Client: How does an antibody grip a surface where charged side chains, greasy patches and exposed backbone lie side by side? The target is an actinomycete protein containing a pyridine nucleotide-disulphide oxidoreductase dimerisation domain.
Target sequence: MFTTPELGRVGLSETEALHAGYGIRIATMPVSAIPRARTVGQLDGAWKAVVERGTDRILGAALHGRGSSEVIAVIHMAMLGDVPYQQLRDAVITHPTMAEGLQLLFSDAFLAP
Starting antibody Fv: VH: EVQLQQSGPGLVKPSQTLSLTCAISGDSLSSRNNNWNWIRQSPSRGLEWLGRTFVGNSIYNDYAVSVKSRITINPDTSKNQFSLQLNSVTPEDTAVYYCARPQRGRTGLPYKLKEMVWGQGTMVTVSS VL: QAVVTQPASVSGSPGQSITISCTGTSSDAGLLNYASWYQQHPGKAPKLIIYEVSKRPSGISYRFSGSKSGNTASLTISGLQAEDEANYYCSSYYGGISFGGGTKVTVL

Predicted structure:
Amino acid sequence: MFTTPELGRVGLSETEALHAGYGIRIATMPVSAIPRARTVGQLDGAWKAVVERGTDRILGAALHGRGSSEVIAVIHMAMLGDVPYQQLRDAVITHPTMAEGLQLLFSDAFLAP
Amino acid sequence: EVQLQQSGPGLVKPSQTLSLTCAISGDSLSSRNNNWNWIRQSPSRGLEWLGRTFVGNSIYNDYAVSVKSRITINPDTSKNQFSLQLNSVTPEDTAVYYCARPQRGRTGLPYKLKEMVWGQGTMVTVSS
Amino acid sequence: QAVVTQPASVSGSPGQSITISCTGTSSDAGLLNYASWYQQHPGKAPKLIIYEVSKRPSGISYRFSGSKSGNTASLTISGLQAEDEANYYCSSYYGGISFGGGTKVTVL
Repeated sequence: MFTTPELGRVGLSETEALHAGYGIRIATMPVSAIPRARTVGQLDGAWKAVVERGTDRILGAALHGRGSSEVIAVIHMAMLGDVPYQQLRDAVITHPTMAEGLQLLFSDAFLAP
Repeated sequence: EVQLQQSGPGLVKPSQTLSLTCAISGDSLSSRNNNWNWIRQSPSRGLEWLGRTFVGNSIYNDYAVSVKSRITINPDTSKNQFSLQLNSVTPEDTAVYYCARPQRGRTGLPYKLKEMVWGQGTMVTVSS
Repeated sequence: QAVVTQPASVSGSPGQSITISCTGTSSDAGLLNYASWYQQHPGKAPKLIIYEVSKRPSGISYRFSGSKSGNTASLTISGLQAEDEANYYCSSYYGGISFGGGTKVTVL
């Protein structure tokens, strides 16, 4: 059974955050960096998140690729709880899963300074 | 209630460093409203944003291009203050200087800017 | 540099409505989506009267309203009163704050 590429979206885009006067950092990661995506051979897509400077809160995210409609819910709950991005980066998320990619997305490899 | 109280000299000689301090009461420098700005106003330039500091797990400074080579903003969490240093001043730096902090709600939509909190202003004259 | 422009002055008689424009100078279509307006009386710090184009902070009179069309934000003061005589600044963000040049409102 084929799955249609998913798009999960929450909060502010990069441009919306800048226009609202936030200081921001941008995380961008190809789905191909995620071990589960490689295991199932579904490598299309990219994940992007917007992090607020100072507070380290997540202001928004757009996830394109396999499982994005499920993974976006984790980000949404983190935003409702005012959870800083480091808690997702440092969480022990089940391996291999698409949600595990959140640890990579918010790592120094993909979260720009 | 949040208040910003400014201090610093009102007269600075050309080529010297302008130094101002903004003391915060009623909130913490590292609170969720951690966006601390310096803005100046003169008849020739109007209102001009100079820069800001974000204070939290780390400190990040964001400066206006027009002053980037001469400006430093320093937060001091132990004194609950943040300062402005502007090097190599000229008479064109004569202005009323304000510190300011936007007060924002949570970022869960809708976005809210409830208020902008301003210091009382400090007239700084650059003259020999 | 000027990201937004305003007229230098606007005048009106008591009871009239006046409108101040704030026009973006760039092709950024979203520049004014979070436009703010500040009122400043002589010798005082600016006071936020409109945020997010049309929203009023607590304590700001309903006589102040904001709107946006395309790349122009507008502040309307209805029922003009002598106390409305002040300078009015629009602002926008792209990271930092950009202020318009200000508009002096004169009540005749």

Consultant: Every structure and binding effect here is a computed prediction, with no experiment behind it. H: and L: mark the heavy and light chains, each numbered sequentially, and unprefixed residues are the target's. Initially the light chain surrounds His19, while the heavy loops reach the turn from Gly21 to Gly23, the loop from Arg53 to Arg57, and Asp82. Each step modifies the incumbent, the best design so far.

Client: What comes of H:Phe54Leu in CDR-H2, with H:Arg106Lys, H:Leu109Ile and H:Pro110Ile in CDR-H3?

Consultant: Predicted affinity rises, making this the incumbent. H:Arg106 only grazed Arg57 and Asp82, whereas lysine forms a salt bridge with Asp82 and hydrogen bonds to the backbone of Met79 and Leu80. Carbonyls at a helix end suit such a positive group. H:Ile109 rests against Met79 and Leu80, and H:Ile110 against Leu12 and Leu59, where their predecessors made little or no contact. H:Tyr111 also engages Asp82, while H:Leu54 keeps Arg53 but loses Gly23. The closer fit of CDR-H3 probably matters, though no single swap can be credited.

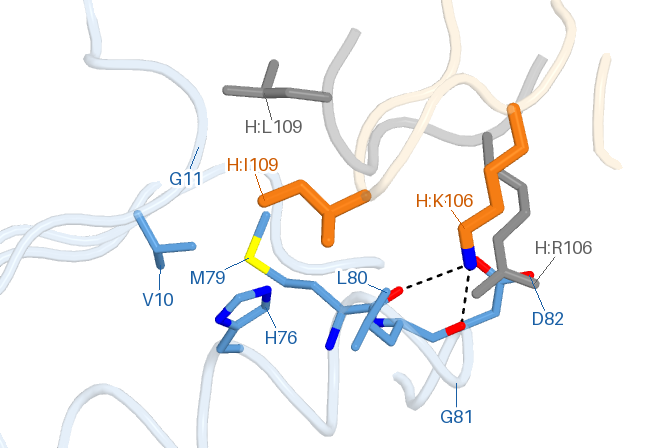
H:Leu109Ile and H:Arg106Lys near Met79, Leu80 and Asp82, with the old binder laid onto the new pose, old side chains gray, new ones orange and target residues blue. These views use one predicted model apiece and draw its polar contacts as dashes; the text follows the consensus of the predictions, so the two can differ.

Client: And H:Asn34Leu in CDR-H1 with H:Lys106Thr?

Consultant: The modelled interaction gets weaker, so the incumbent stays. The antibody docks differently: H:34 moves from brushing Gly54 and Thr55 to brushing His19 and Ala20, and H:Thr106 only skims Thr15 and His19. Short, neutral threonine cannot reproduce lysine's salt bridge, which may contribute to the shift.

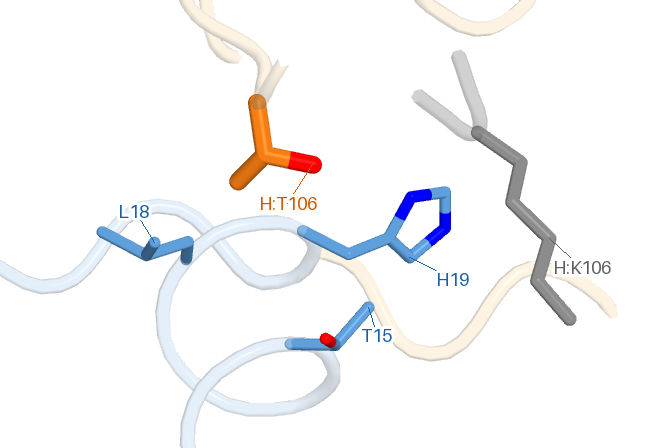
H:Lys106Thr near Thr15, Leu18 and His19, with the old binder laid onto the new pose.

Client: How about H:Asn34Met and H:Asn35His in CDR-H1, plus H:Ile109Asp and H:Ile110Leu?

Consultant: This comes out far behind in the prediction and is dropped. No reliable pose emerges, so the new contacts are unknown. Both asparagines were marginal to the interface, while the isoleucines covered hydrophobic surface. A carboxylate against Met79 and Leu80 is a plausible culprit, since burying an unpaired charge is costly.

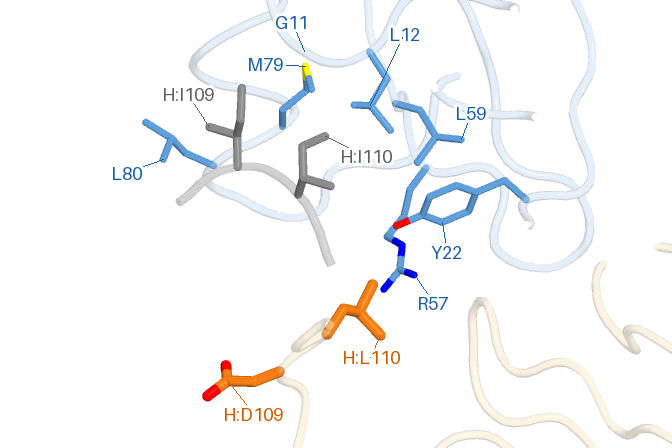
H:Ile110Leu and H:Ile109Asp laid onto the earlier pose, near Leu12, Met79 and Leu80.

Client: What about H:Leu54Arg and H:Asn57Ala in CDR-H2, H:Arg104Lys in CDR-H3 and L:Tyr34Ile in CDR-L1?

Consultant: Predicted affinity is much lower, and the incumbent stands. Without a trustworthy pose, only the old contacts offer clues. H:Leu54 lay against Arg53, where another arginine could be repelled, and H:Asn57 hydrogen bonded to Asp56, which alanine's side chain cannot do. H:Arg104 held Ala20 and Tyr22, and L:Tyr34 covered His19 and Ala20. Too much changes to assign blame.

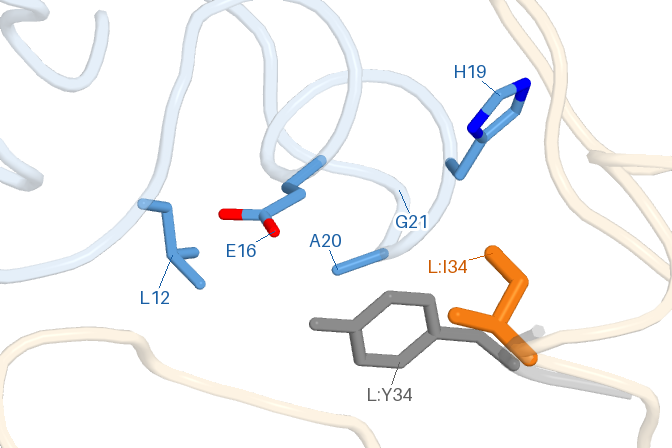
L:Tyr34Ile laid onto the earlier pose, near His19, Ala20 and Gly21.

Client: Suppose the swaps are H:Gly108Leu in CDR-H3 and L:Asp28Tyr in CDR-L1.

Consultant: They are expected to hurt badly and are not kept. L:Asp28 touched and hydrogen bonded to His19, whereas tyrosine makes no lasting contact. H:108 stays off the target, yet H:Lys106 loses its bonds to Leu80 and Asp82, so replacing flexible glycine may distort the loop. A new backbone bond from H:Ser58 to Gly54 does not compensate.

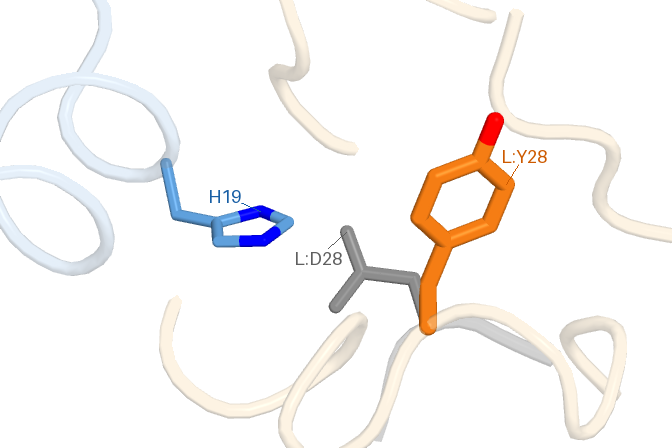
L:Asp28Tyr beside His19.

Client: Where do H:Ser58Thr in CDR-H2 and H:Arg104His leave things?

Consultant: Predicted affinity is about the same, so the incumbent remains. Histidine preserves arginine's hydrogen bond to the Ala20 backbone and its contact with Tyr22, though not the hydrogen bond to Tyr22. H:58, previously unengaged, gains a backbone bond with Gly54. These small changes may cancel.

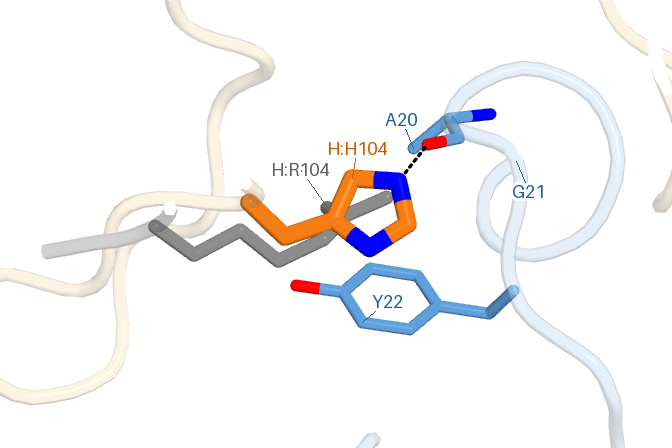
H:Arg104His beside Ala20, Gly21 and Tyr22.

Client: What happens with H:Lys106Ile and L:Asp28Phe?

Consultant: Predicted affinity falls, and neither is adopted. Isoleucine gives up lysine's bonds at the helix end, phenylalanine hardly reaches His19, and H:Tyr111 lets go of Asp82. CDR-H2 gains contacts with Gly54 and Thr55, but these apparently cannot offset losing polar partners at two separate sites.

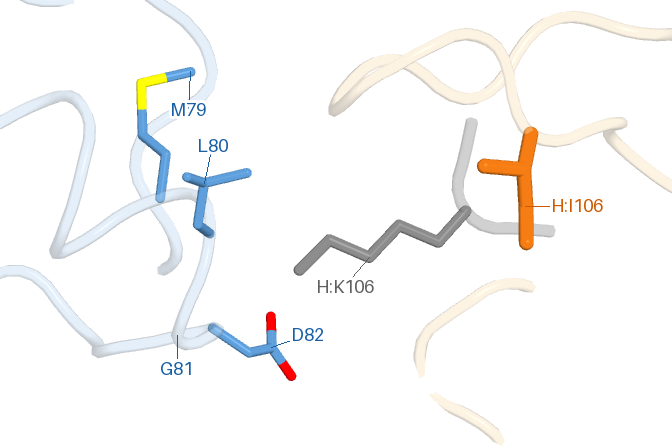
H:Lys106Ile beside Met79, Leu80 and Asp82.

Client: And H:Ser31Asn in CDR-H1 with H:Lys112Arg in CDR-H3?

Consultant: The pair comes out ahead in the prediction and joins the incumbent. Neither new residue holds the target, and H:112 even loses a faint touch on Tyr22. Elsewhere, H:Asn33 gains a hydrogen bond to Arg57, H:Arg32 meets Thr55 and H:Leu54 meets Gly54. The benefit may therefore come indirectly, through how the loops sit.

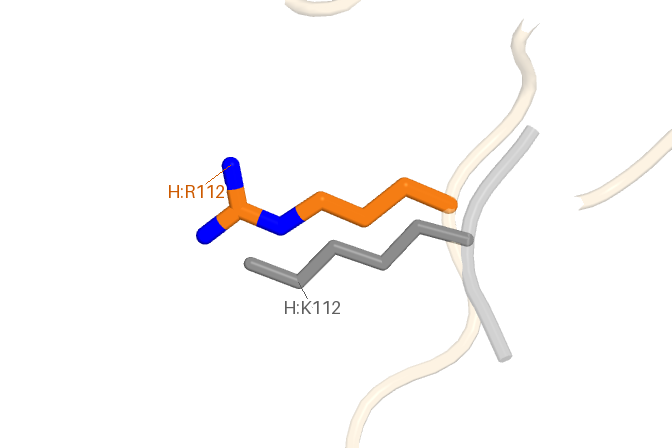
H:Lys112Arg, with no target residue close enough to draw.

Client: What do H:Pro102Leu and H:Leu113Phe do in CDR-H3?

Consultant: The modelled interaction gets stronger, and both are carried forward. Neither position has a stable target contact before or after, so the contacts do not explain the gain. An effect on loop shape is possible.

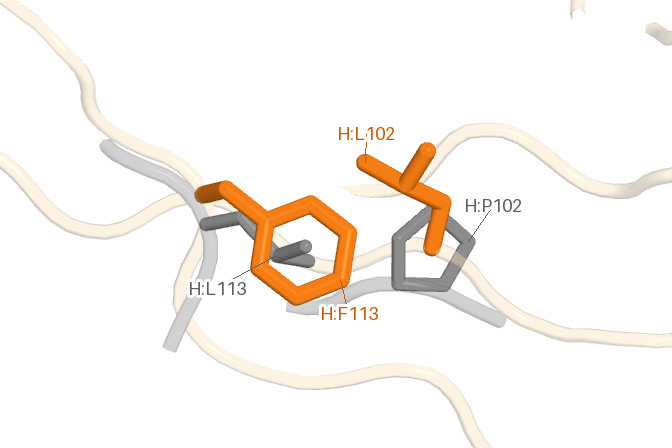
H:Pro102Leu and H:Leu113Phe, with no target residue close enough to draw.

Client: How does H:Tyr111Lys fare with L:Gly95Glu in CDR-L3?

Consultant: The prediction hardly moves, leaving the incumbent in place. H:Tyr111 touched and hydrogen bonded to both Arg57 and Asp82. Lysine keeps the backbone bond to Tyr22 and forms a salt bridge with Asp82. That charge pair may balance several losses: the Arg57 contact, L:95's backbone bond to Leu18, and backbone bonds made by H:Arg104 and H:Lys106.

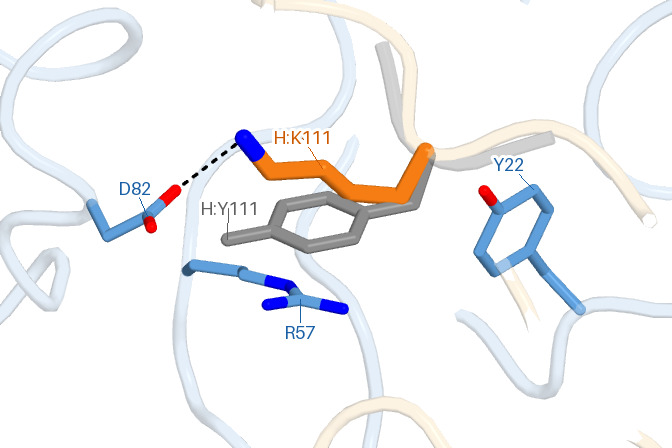
H:Tyr111Lys among Tyr22, Arg57 and Asp82.

Client: And L:Tyr93Phe with L:Gly95Asp, both in CDR-L3?

Consultant: Predicted affinity holds roughly level, so neither is retained. The ring at L:93 extends its contact from Gly21 to His19 and Ala20, suggesting the hydroxyl is dispensable. L:Leu31 also reaches His19. In exchange, L:95 loses its bond to Leu18, L:Tyr94 leaves Leu18 and His19, and H:Arg104 releases Gly21.

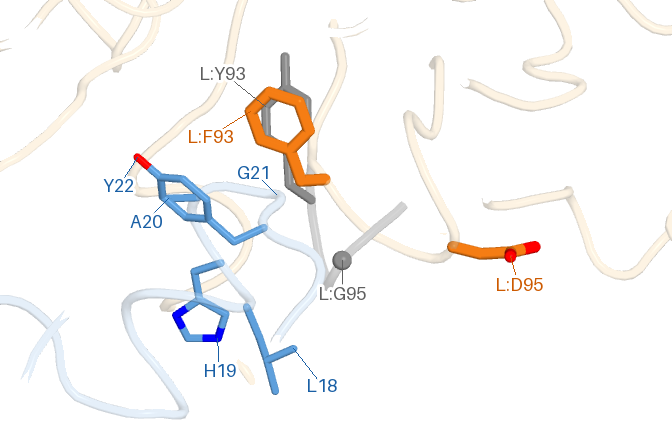
L:Tyr93Phe and L:Gly95Asp along the stretch from Leu18 to Tyr22.

Client: What follows from H:Gly56Leu in CDR-H2 and L:Tyr94Met in CDR-L3?

Consultant: Together they are expected to hurt, and the incumbent is unchanged. Glycine only brushed Gly54, and leucine now leans on Thr55. However, H:Asn57 and H:Ser58 lose their backbone bonds to Gly54, and H:Asn33 loses Arg57, perhaps because the added bulk displaces the loops. Methionine keeps tyrosine's contact with Leu18 but not His19. Either swap could be responsible.

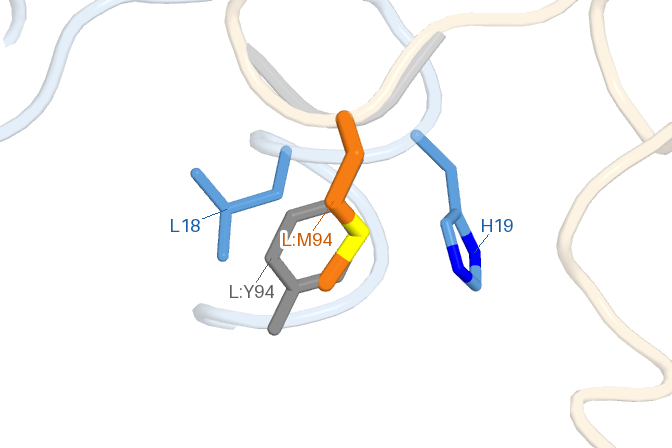
L:Tyr94Met beside Leu18 and His19.

Client: Consider H:Tyr60Phe in CDR-H2 with H:Lys106Leu, H:Ile109Leu and L:Tyr34Ser.

Consultant: There is no clear change in predicted affinity, and the incumbent stays. H:60 still covers Gly23 and Arg53, and H:109 still covers His76, Met79 and Leu80. Serine trades tyrosine's packing on His19 and Ala20 for a hydrogen bond to the His19 backbone. Leucine at H:106 forfeits all of lysine's bonds, so that lysine is not indispensable, although the other swaps might mask a cost.

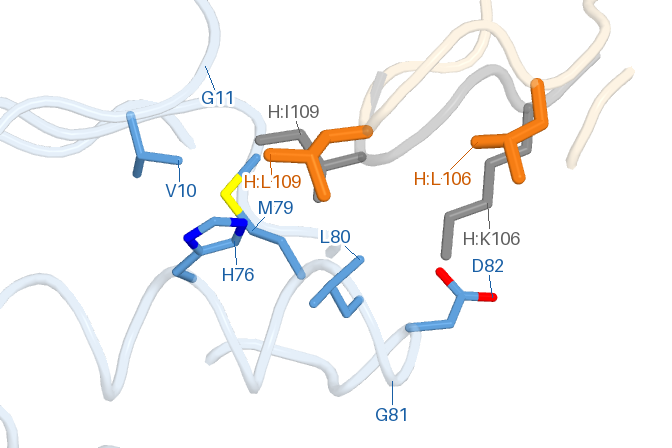
H:Ile109Leu and H:Lys106Leu near His76, Met79, Leu80 and Asp82.

Client: What about H:Ile109His with L:Tyr94Phe?

Consultant: The modelled interaction is about as strong as before, so both are set aside. Histidine covers the same patch as isoleucine and adds Val10, suggesting that a bulky, mostly neutral side chain suffices there. Phenylalanine retains tyrosine's contacts with Leu18 and His19, which seem to rely on the ring.

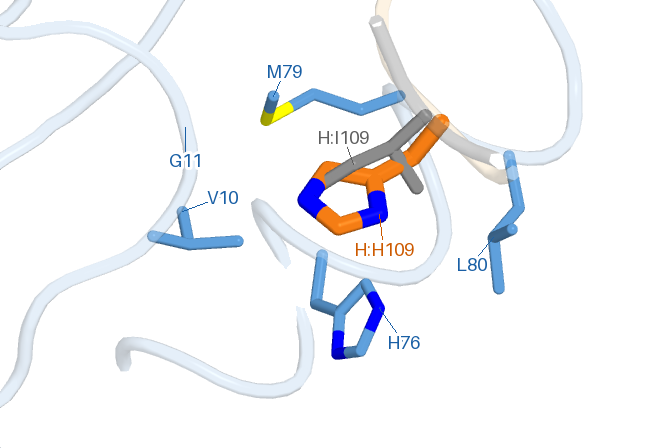
H:Ile109His near Val10, His76, Met79 and Leu80.

Client: And H:Asn35Ile, H:Arg104Lys, H:Glu115Asp in CDR-H3 and L:Ala29Pro in CDR-L1?

Consultant: They come out about even in the prediction and do not displace the incumbent. Of these positions, only H:104 contacts the target. Lysine stays against Tyr22 but exchanges arginine's bonds to the Ala20 and Gly21 backbone for a salt bridge with Glu52, close to the like-charged Arg57. L:Tyr93 and L:Gly95 also lose their contacts. This tolerance suggests that H:Arg104Lys alone does not explain the earlier collapse involving it.

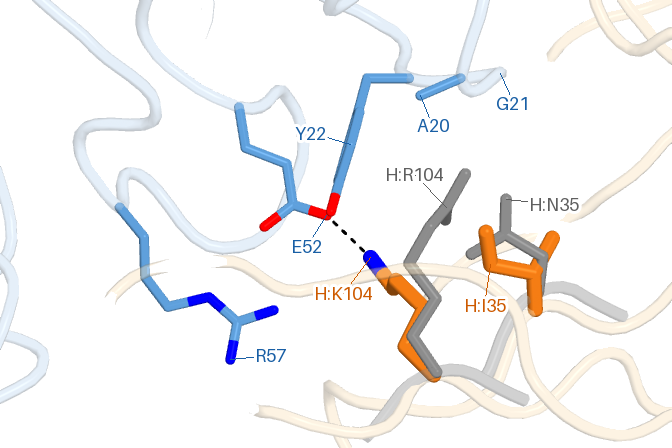
H:Arg104Lys and H:Asn35Ile, with Ala20, Gly21, Tyr22, Glu52 and Arg57.

Client: Which design is best overall?

Consultant: The incumbent carrying H:Ser31Asn, H:Phe54Leu, H:Pro102Leu, H:Arg106Lys, H:Leu109Ile, H:Pro110Ile, H:Lys112Arg and H:Leu113Phe, with the light chain unchanged. Its predicted affinity is far higher than the starting antibody's, and its interface is modelled confidently.
Final sequence: VH: EVQLQQSGPGLVKPSQTLSLTCAISGDSLSNRNNNWNWIRQSPSRGLEWLGRTLVGNSIYNDYAVSVKSRITINPDTSKNQFSLQLNSVTPEDTAVYYCARLQRGKTGIIYRFKEMVWGQGTMVTVSS VL: QAVVTQPASVSGSPGQSITISCTGTSSDAGLLNYASWYQQHPGKAPKLIIYEVSKRPSGISYRFSGSKSGNTASLTISGLQAEDEANYYCSSYYGGISFGGGTKVTVL

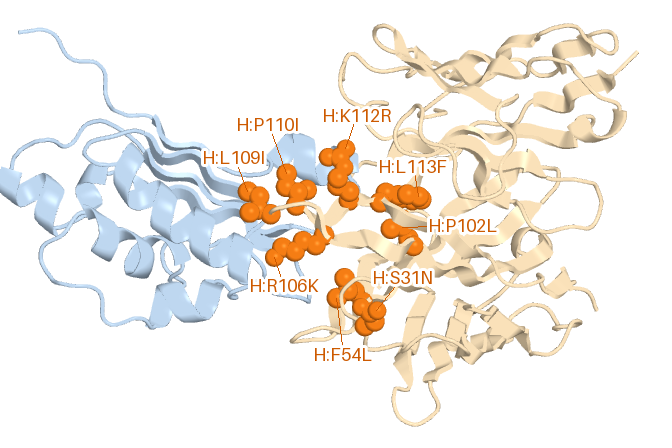
The whole final complex, with the target pale blue, the binder pale orange and side chains that differ from the start as orange spheres.

Client: So what does this target want from a binder?

Consultant: The predictions favor a CDR-H3 that combines hydrophobic cover with polar anchors. That means a bulky, uncharged residue at H:109 over His76, Met79 and Leu80, with isoleucine at H:110 against Leu12. Asp82 takes polar partners at H:Arg32, H:Lys106 and H:111, where tyrosine or lysine serves. H:104 suits a hydrogen-bond donor that can lie against Tyr22, whether arginine, histidine or lysine.

They also favor L:Asp28 at His19, aromatic rings at L:93, L:94 and H:60, and CDR-H2 backbone pairing with Gly54. Residues off the interface can matter too.

The swaps to avoid are aromatics at L:28, aspartate at H:109, arginine at H:54, leucine in place of H:Gly56 or H:Gly108, and threonine or isoleucine at H:106. Each appears only alongside other swaps, so these cautions remain inferences.